# Substitutions in a minibinder against an archaeal DUF211 protein

The target is a DUF211 domain-containing protein from Candidatus Woesearchaeota archaeon: MPKKEKCQKVRLLVLDVLKPHKPNIVEFSQALCKSNGVKNADVMVYHVDEKTESVKVVCEGEDLHFNLIISTIEDYGAVVHSVDRVMIGEKPEALKLHEYEKKEFYR

The starting design is a 65-residue minibinder: NPLMEEAIEEAREIARSGEELTMLIIVQLRKKLADKLRKAGYSYSEIYEILVEANKRMKEIAAAQ

Computed backbone of the complex, before any changes:
């Protein structure tokens, strides 16, 4: 069987999440960035309801641990209900990630 | 909630087929459920509570595999 070491590492996850009001967005985002391969976390609230906030979660890193990231989010009482984007492989400096993030964050 | 029970039964059918009920599959089932609940007029707070319960039950099904 051929080896598939190239294109095995998850570099970016964009998740759609419903979270309770606590922990607040700063505490929630800091917790995401502590482990599971997450080097950067960017979290945007786009809707607030009586008991919940809808947030778009962007996790970046060199080897993101998908199952553990989902479990960490759930440990804070939140629910992931969509995986909107996954980026696998090498993440060169010339990728247009910045342009994608601008559109997501200004919506 | 009948929409929640429908999603949970779908998870059971996947498990009965011998397919692994992975985290990604569970998230996909939750997306489908959330979309149906939004179309049925549920608020996000109501959807959140239903999804938390659905997640618990789907994880129990996965653990029993």
């Amino acid at each position: 069987m051929p080896k598939k070491e190239k294109c095995q590492k998850v570099r970016l996850l964009v998740l759609d999440v419903l979270k309770p009001h606590k922990p607040n967005i700063v505490e929630f985002s800091q917790a995401l960035c502590k482990s599971n391969g997450v080097k950067n976390a960017d979290v945007m609230v786009y809707h607030v309801d009586e008991k919940t906030e809808s947030v778009k979660v962007v996790c970046e890193g060199e080897d993101l641990h998908f199952n553990l990231i989902i479990s960490t989010i759930e440990d804070y009482g939140a629910v992931v209900h969509s995986v909107d984007r996954v980026m696998i492989g090498e993440k060169p400096e010339a990728l247009k990630l910045h342009e994608y993030e601008k559109k997501e964050f200004y919506r | 909630n009948p929409l929640m029970e429908e999603a949970i039964e779908e998870a059971r059918e996947i498990a009965r087929s011998g397919e692994e009920l992975t985290m990604l599959i569970i998230v996909q089932l939750r997306k489908k459920l959330a979309d149906k609940l939004r179309k049925a007029g549920y608020s996000y707070s109501e959807i959140y509570e239903i999804l938390v319960e659905a997640n618990k039950r789907m994880k129990e099904i996965a653990a029993a595999q």

Binder helix 2 lies against target Phe66 and Ile70 and the strand running from Val79 to Val83. Binder helix 3 reaches target Leu18, Pro20 and the loop from Asp49 to Lys51, and both helices contact target Glu74. All structures and binding effects are computed, not measured. Each mutant is compared with the template, the best design up to that point.

## The nonpolar contacts of helices 2 and 3

The Leu51Lys substitution severely compromises predicted affinity. Binder Leu51 rests against target Val79 and His81, whereas the mutant cannot be placed on the target with confidence. Burying a charge in this contact is the likely cost, and leucine stays.

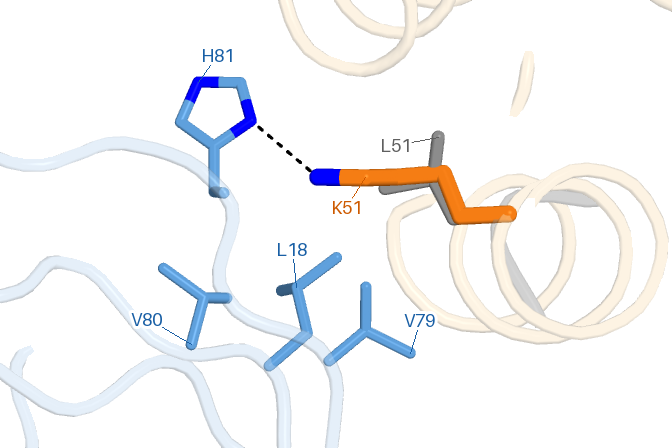
Leu51Lys is shown near target Val79 and His81, with the old side chain gray, the new one orange and target residues blue. The close-ups each come from a single predicted structure, whose polar contacts are dashed; the text counts only contacts that most of the models share.

For predicted binding, Leu24Phe is beneficial. Leucine touches target Phe66, and phenylalanine keeps that contact while also reaching Val83. The larger ring probably covers this nonpolar patch more fully. The mutant becomes the template.

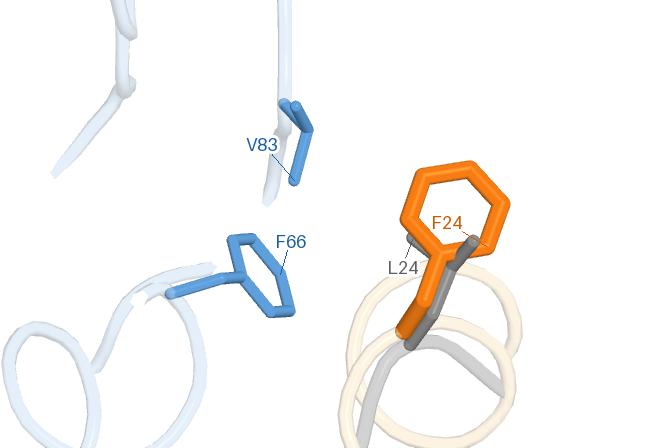
Leu24Phe is shown with target Phe66 and Val83.

If we introduce Val27Leu/Lys31Ser, we see looser binding in the model. Binder residue 27 trades target Ser82 for Val83, while residue 31 leaves Ser82 and hydrogen-bonds to the His81 backbone. Binder Phe24 loses target Val83, and binder Met23 shifts from target Phe66 to Asn67. Helix 2 may sit less well, but neither substitution can be singled out, and both are dropped.

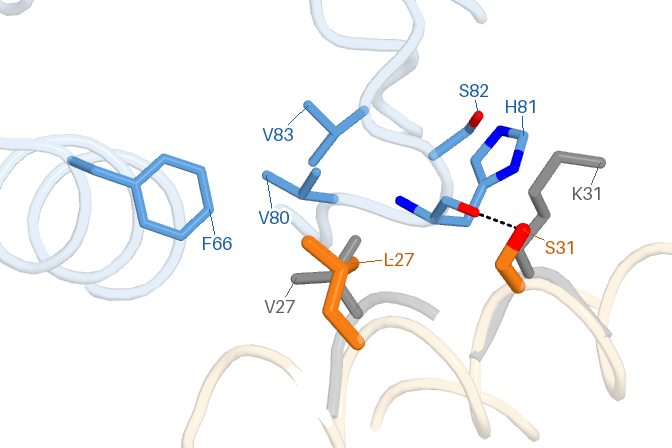
Val27Leu/Lys31Ser is shown with target Phe66 and Val80 through Val83.

## The target's Asp49 loop and the binder helices

When it comes to Gln28Ser/Ser43Phe, predicted binding gets much worse. The original residues only graze target Val83 and Asp49, respectively, and their replacements make no lasting contact. However, binder Tyr44 and Ser45 lose hydrogen bonds to target Asp49. Phenylalanine in the preceding binder loop may disturb them, although a role for Ser28 cannot be excluded. The pair is discarded.

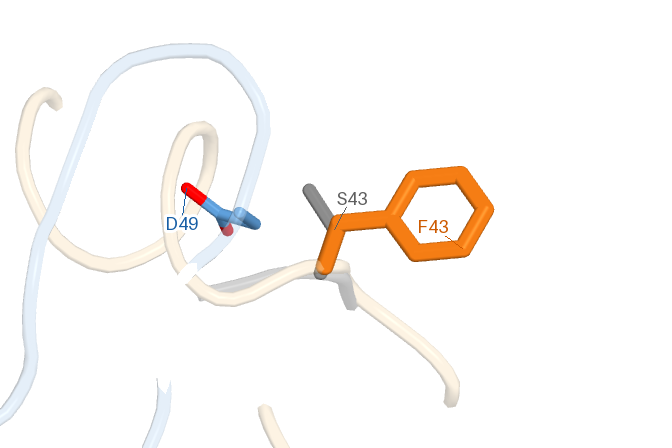
Ser43Phe is shown beside target Asp49.

The Glu60Ala substitution leaves predicted affinity about the same. Neither side chain at this helix 3 position engages the target consistently, which presumably makes the charge dispensable. The template keeps Glu60.

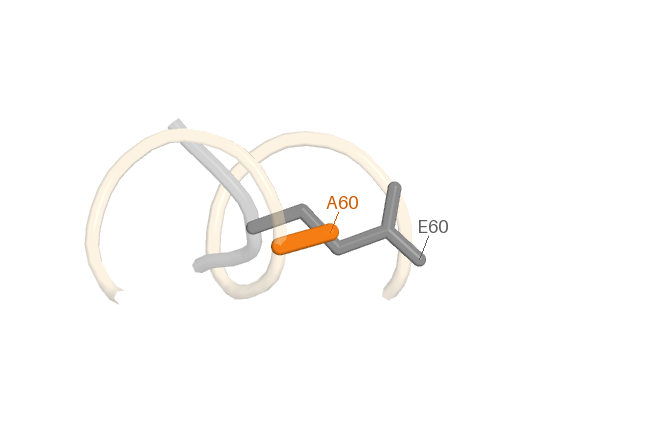
Glu60Ala is shown with no target residue near enough to draw.

For modelled binding, Phe24Glu/Ser45Gln is very harmful, and no reliable bound arrangement emerges. In the template, Phe24 covers target Phe66 and Val83, and Ser45 hydrogen-bonds to target Asp49 and the Lys51 backbone. A carboxylate on the nonpolar patch, a longer side chain against the loop, or both could be responsible. Neither is retained.

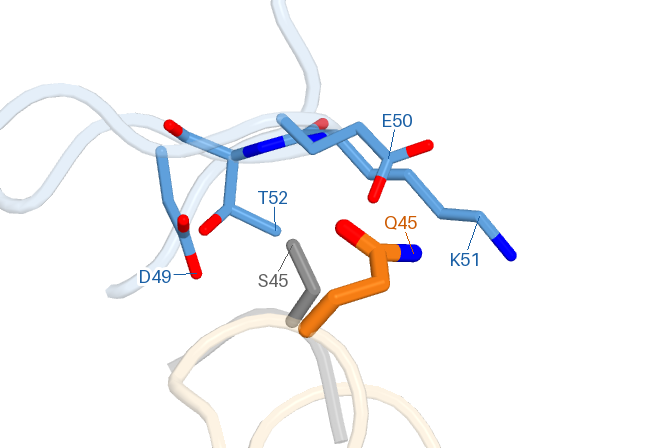
Ser45Gln is shown near target Asp49 through Thr52, with the mutant laid onto the earlier design's pose.

With Ser43Lys, we see essentially steady binding in the prediction. Where serine only brushes target Asp49, lysine forms a salt bridge with Glu50. Meanwhile, binder Tyr44 loses its packing against target Asp49, and binder Ser45 its bond to the target Lys51 backbone. These changes may cancel, and Ser43 stays.

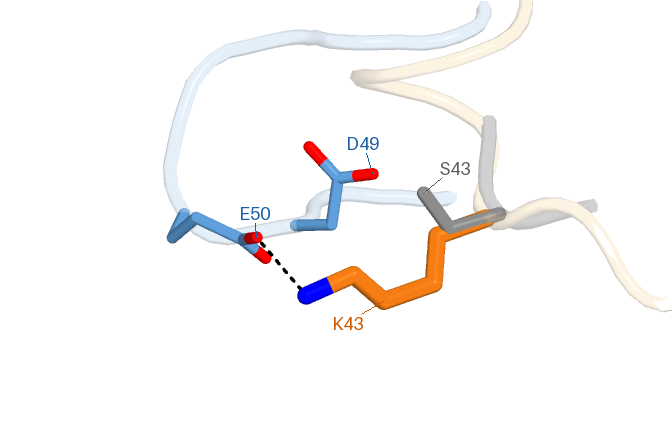
Ser43Lys is shown with target Asp49 and Glu50.

As for Met23Gln/Ser45Asp, computed binding stays about where it is. Binder residue 23 gives up target Phe66, keeps Ile70, and gains hydrogen bonds to Ser71 and the Asn67 backbone. Binder Asp45 trades serine's bonds to target Asp49 for bonds along the backbone from Glu50 to Thr52 and to the Thr52 side chain. Repulsion from target Asp49 and Glu50 may offset that fit. The template is unchanged.

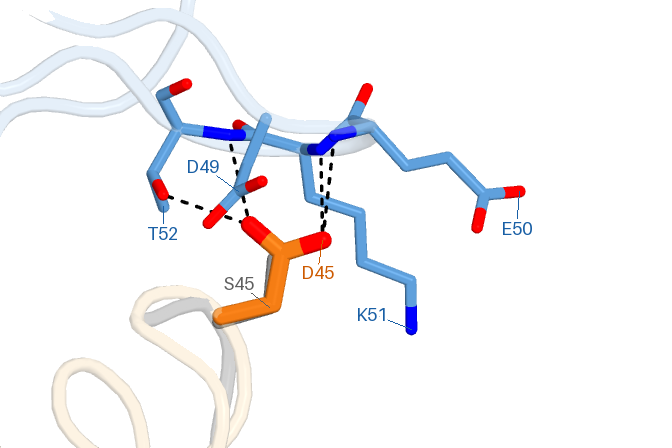
Ser45Asp is shown with target Asp49, Glu50, Lys51 and Thr52.

The Phe24Tyr/Glu49Arg pair compromises predicted affinity. Tyrosine retains target Phe66 and Val83 but brings a hydroxyl to a nonpolar patch. Binder Glu49 scarcely meets target Lys51, whereas arginine puts a like charge close to it, and binder Ser45 stops packing against that lysine. Either substitution could carry the penalty, and both are dropped.

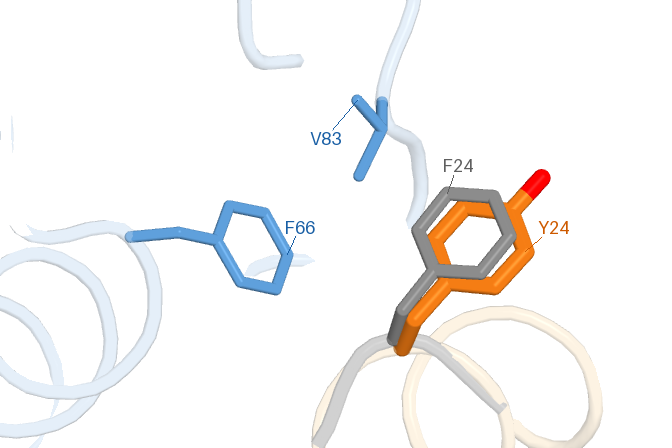
Phe24Tyr is shown with target Phe66 and Val83.

## The target's His81 strand and its surroundings

For predicted binding, Val27Ile is largely inconsequential. Isoleucine keeps valine's contacts with target Val80, His81 and Ser82 and adds Ile70 and Val83. The broader packing brings no clear benefit here, so the template keeps valine.

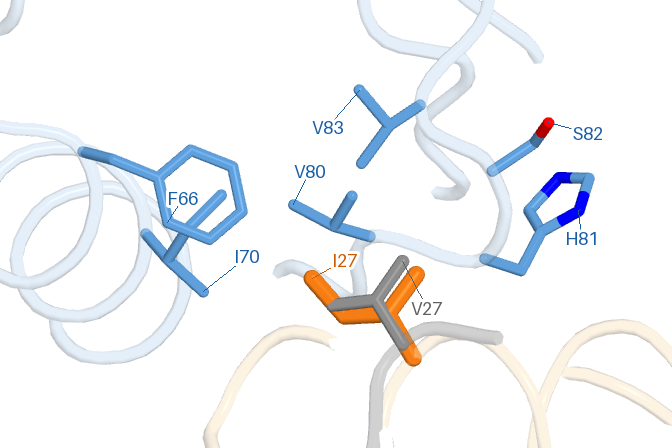
Val27Ile is shown with target Ile70 and Val80 through Val83.

If we introduce Ser45Asp/Val52Gln, modelled binding holds roughly steady. Binder Asp45 again bonds to the target loop's backbone while lying near its acidic side chains. Binder residue 52 exchanges packing against target Val79 for a hydrogen bond to the Gly77 backbone. Both may be even trades, and neither is carried forward.

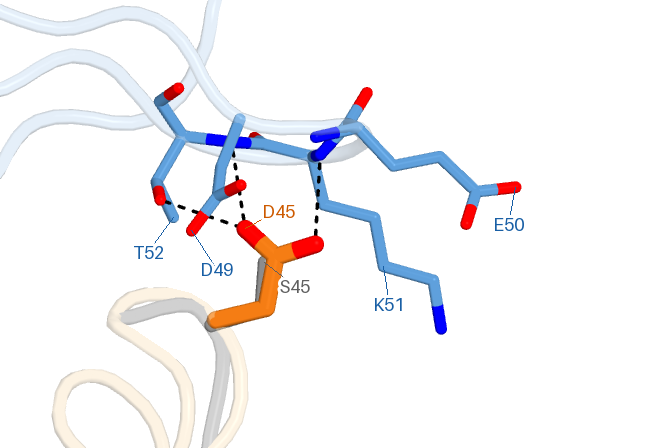
Ser45Asp is shown against target Asp49 through Thr52.

When it comes to Val27Thr, predicted binding gets far worse. Threonine resembles valine in shape but replaces a methyl group with a hydroxyl, and it loses target Val80 and His81, keeping only Ser82. The position appears to need a nonpolar surface against the strand, and valine remains.

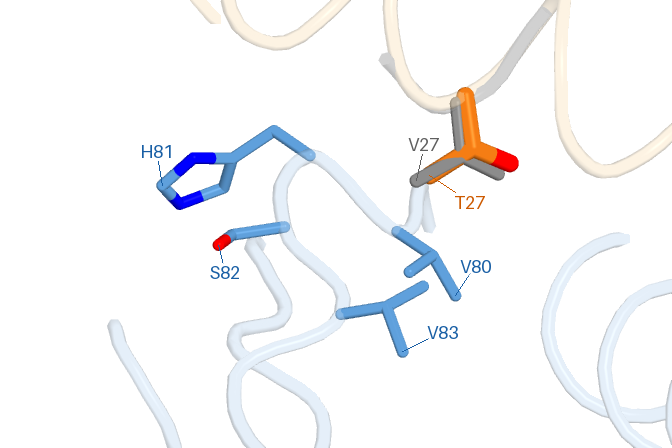
Val27Thr is shown with target Val80, His81, Ser82 and Val83.

The Arg30Ile substitution greatly boosts predicted affinity. Arginine forms a salt bridge with target Glu74, bonds to the Val80 backbone and lies against Val79 and His81. Isoleucine keeps only His81. Other contacts rearrange, with binder Lys31 gaining target His81, binder Asn55 gaining target Val79, and binder Tyr44 and Tyr48 losing some packing.

The contacts do not readily explain the gain, though partly burying a long, charged side chain may cost more than its bonds repay. This mutant becomes the template.

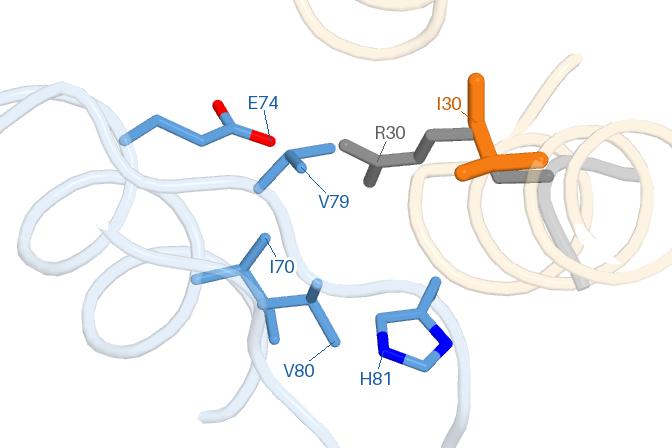
Arg30Ile is shown with target Glu74, Val79, Val80 and His81.

For computed binding, Ser45Asp alone makes little difference. Serine's hydrogen bonds to target Asp49 give way to bonds with Thr52 and the loop backbone, again beside like charges. The loop seems to accept either short polar residue, and Ser45 stays.

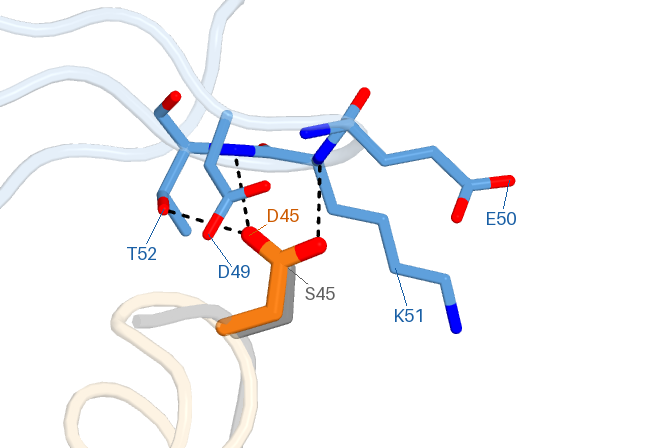
Ser45Asp is shown beside target Asp49, Glu50, Lys51 and Thr52.

With Lys31Met, we see much looser predicted binding. Both side chains lie against target His81 and Ser82, and the small shifts elsewhere, including lost packing between binder Lys59 and target Glu74, do not account for so large an effect. Lysine's charge may matter in a way the contacts miss. The template keeps it.

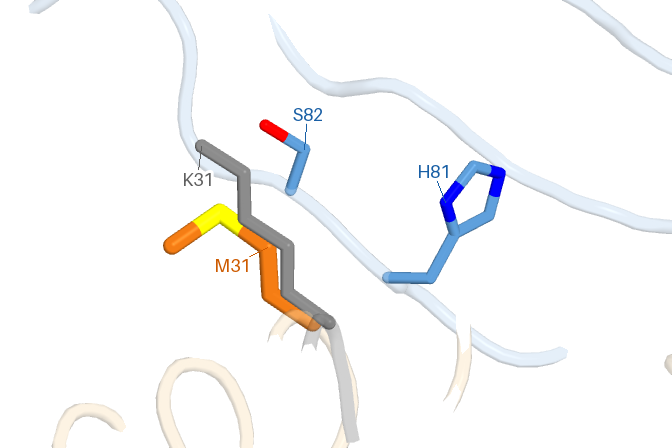
Lys31Met is shown with target His81 and Ser82.

As for Val27Ile/Ile30His, predicted binding gets better. Binder Ile27 adds target Ile70 and Val83 to valine's contacts, and binder His30, like isoleucine, rests against target His81. Binder Tyr44 and Leu51 regain target Leu18 and His81, respectively, while binder Lys31, Asn55 and Lys59 lose some packing. Val27Ile is neutral alongside Arg30, so the gain may reflect histidine or the combination. Both substitutions enter the template.

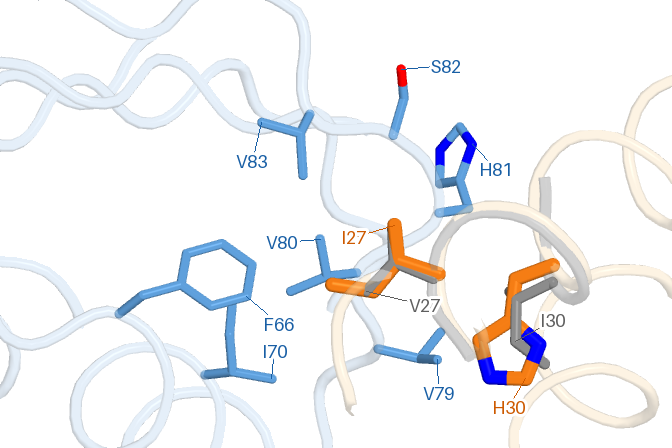
Val27Ile/Ile30His is shown with target Ile70 and Val79 through Val83.

The His30Tyr/Tyr48Trp pair leaves predicted affinity about level. Binder Tyr30 keeps target His81 and adds Val79. Binder Trp48 loses target Val79 but preserves tyrosine's contacts with Leu18, Pro20 and Thr52 and its bond to the Gly77 backbone. The new rings appear to do much the same work as the old, and the template stands.

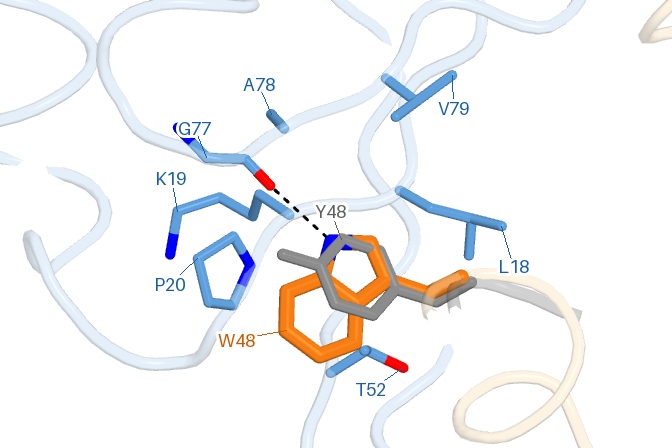
Tyr48Trp is shown with target Leu18, Pro20, Thr52, Gly77 and Val79.

## The whole interface

The best design carries Leu24Phe/Val27Ile/Arg30His and is predicted to bind far better than the starting design: NPLMEEAIEEAREIARSGEELTMFIIIQLHKKLADKLRKAGYSYSEIYEILVEANKRMKEIAAAQ

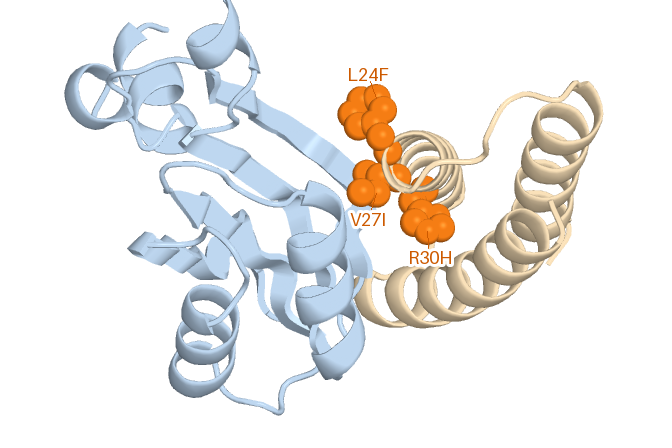
The final complex is shown with the target pale blue, the binder pale orange and the side chains that differ from the start as orange spheres.

On binder helix 2, the predictions favor phenylalanine at position 24 over target Phe66 and Val83, and valine or isoleucine at position 27 against the His81 strand. At binder position 30, they prefer isoleucine, or histidine together with Ile27, to arginine despite its salt bridge. They also favor keeping binder Lys31, although it makes no steady contact in the final complex.

On helix 3, the favored design places Leu51 against target Val79 and His81, Tyr44 against target Leu18 and His47, and an aromatic hydrogen-bond donor at position 48 beside target Pro20 and Gly77. Serine or aspartate at binder position 45 suits the target's Asp49 loop. Binder Asn55 and Lys59 pair with target Glu74, though neither is varied here, and binder Glu49 pairs with target Lys51.

The predictions disfavor lysine at binder position 51, threonine at 27 and methionine at 31. Evidence from paired substitutions alone also argues against adding polarity at binder position 24, a positive charge at 49 or a bulky aromatic residue at 43. Extra salt bridges and hydrogen bonds around the edge of the site bring no clear predicted gain.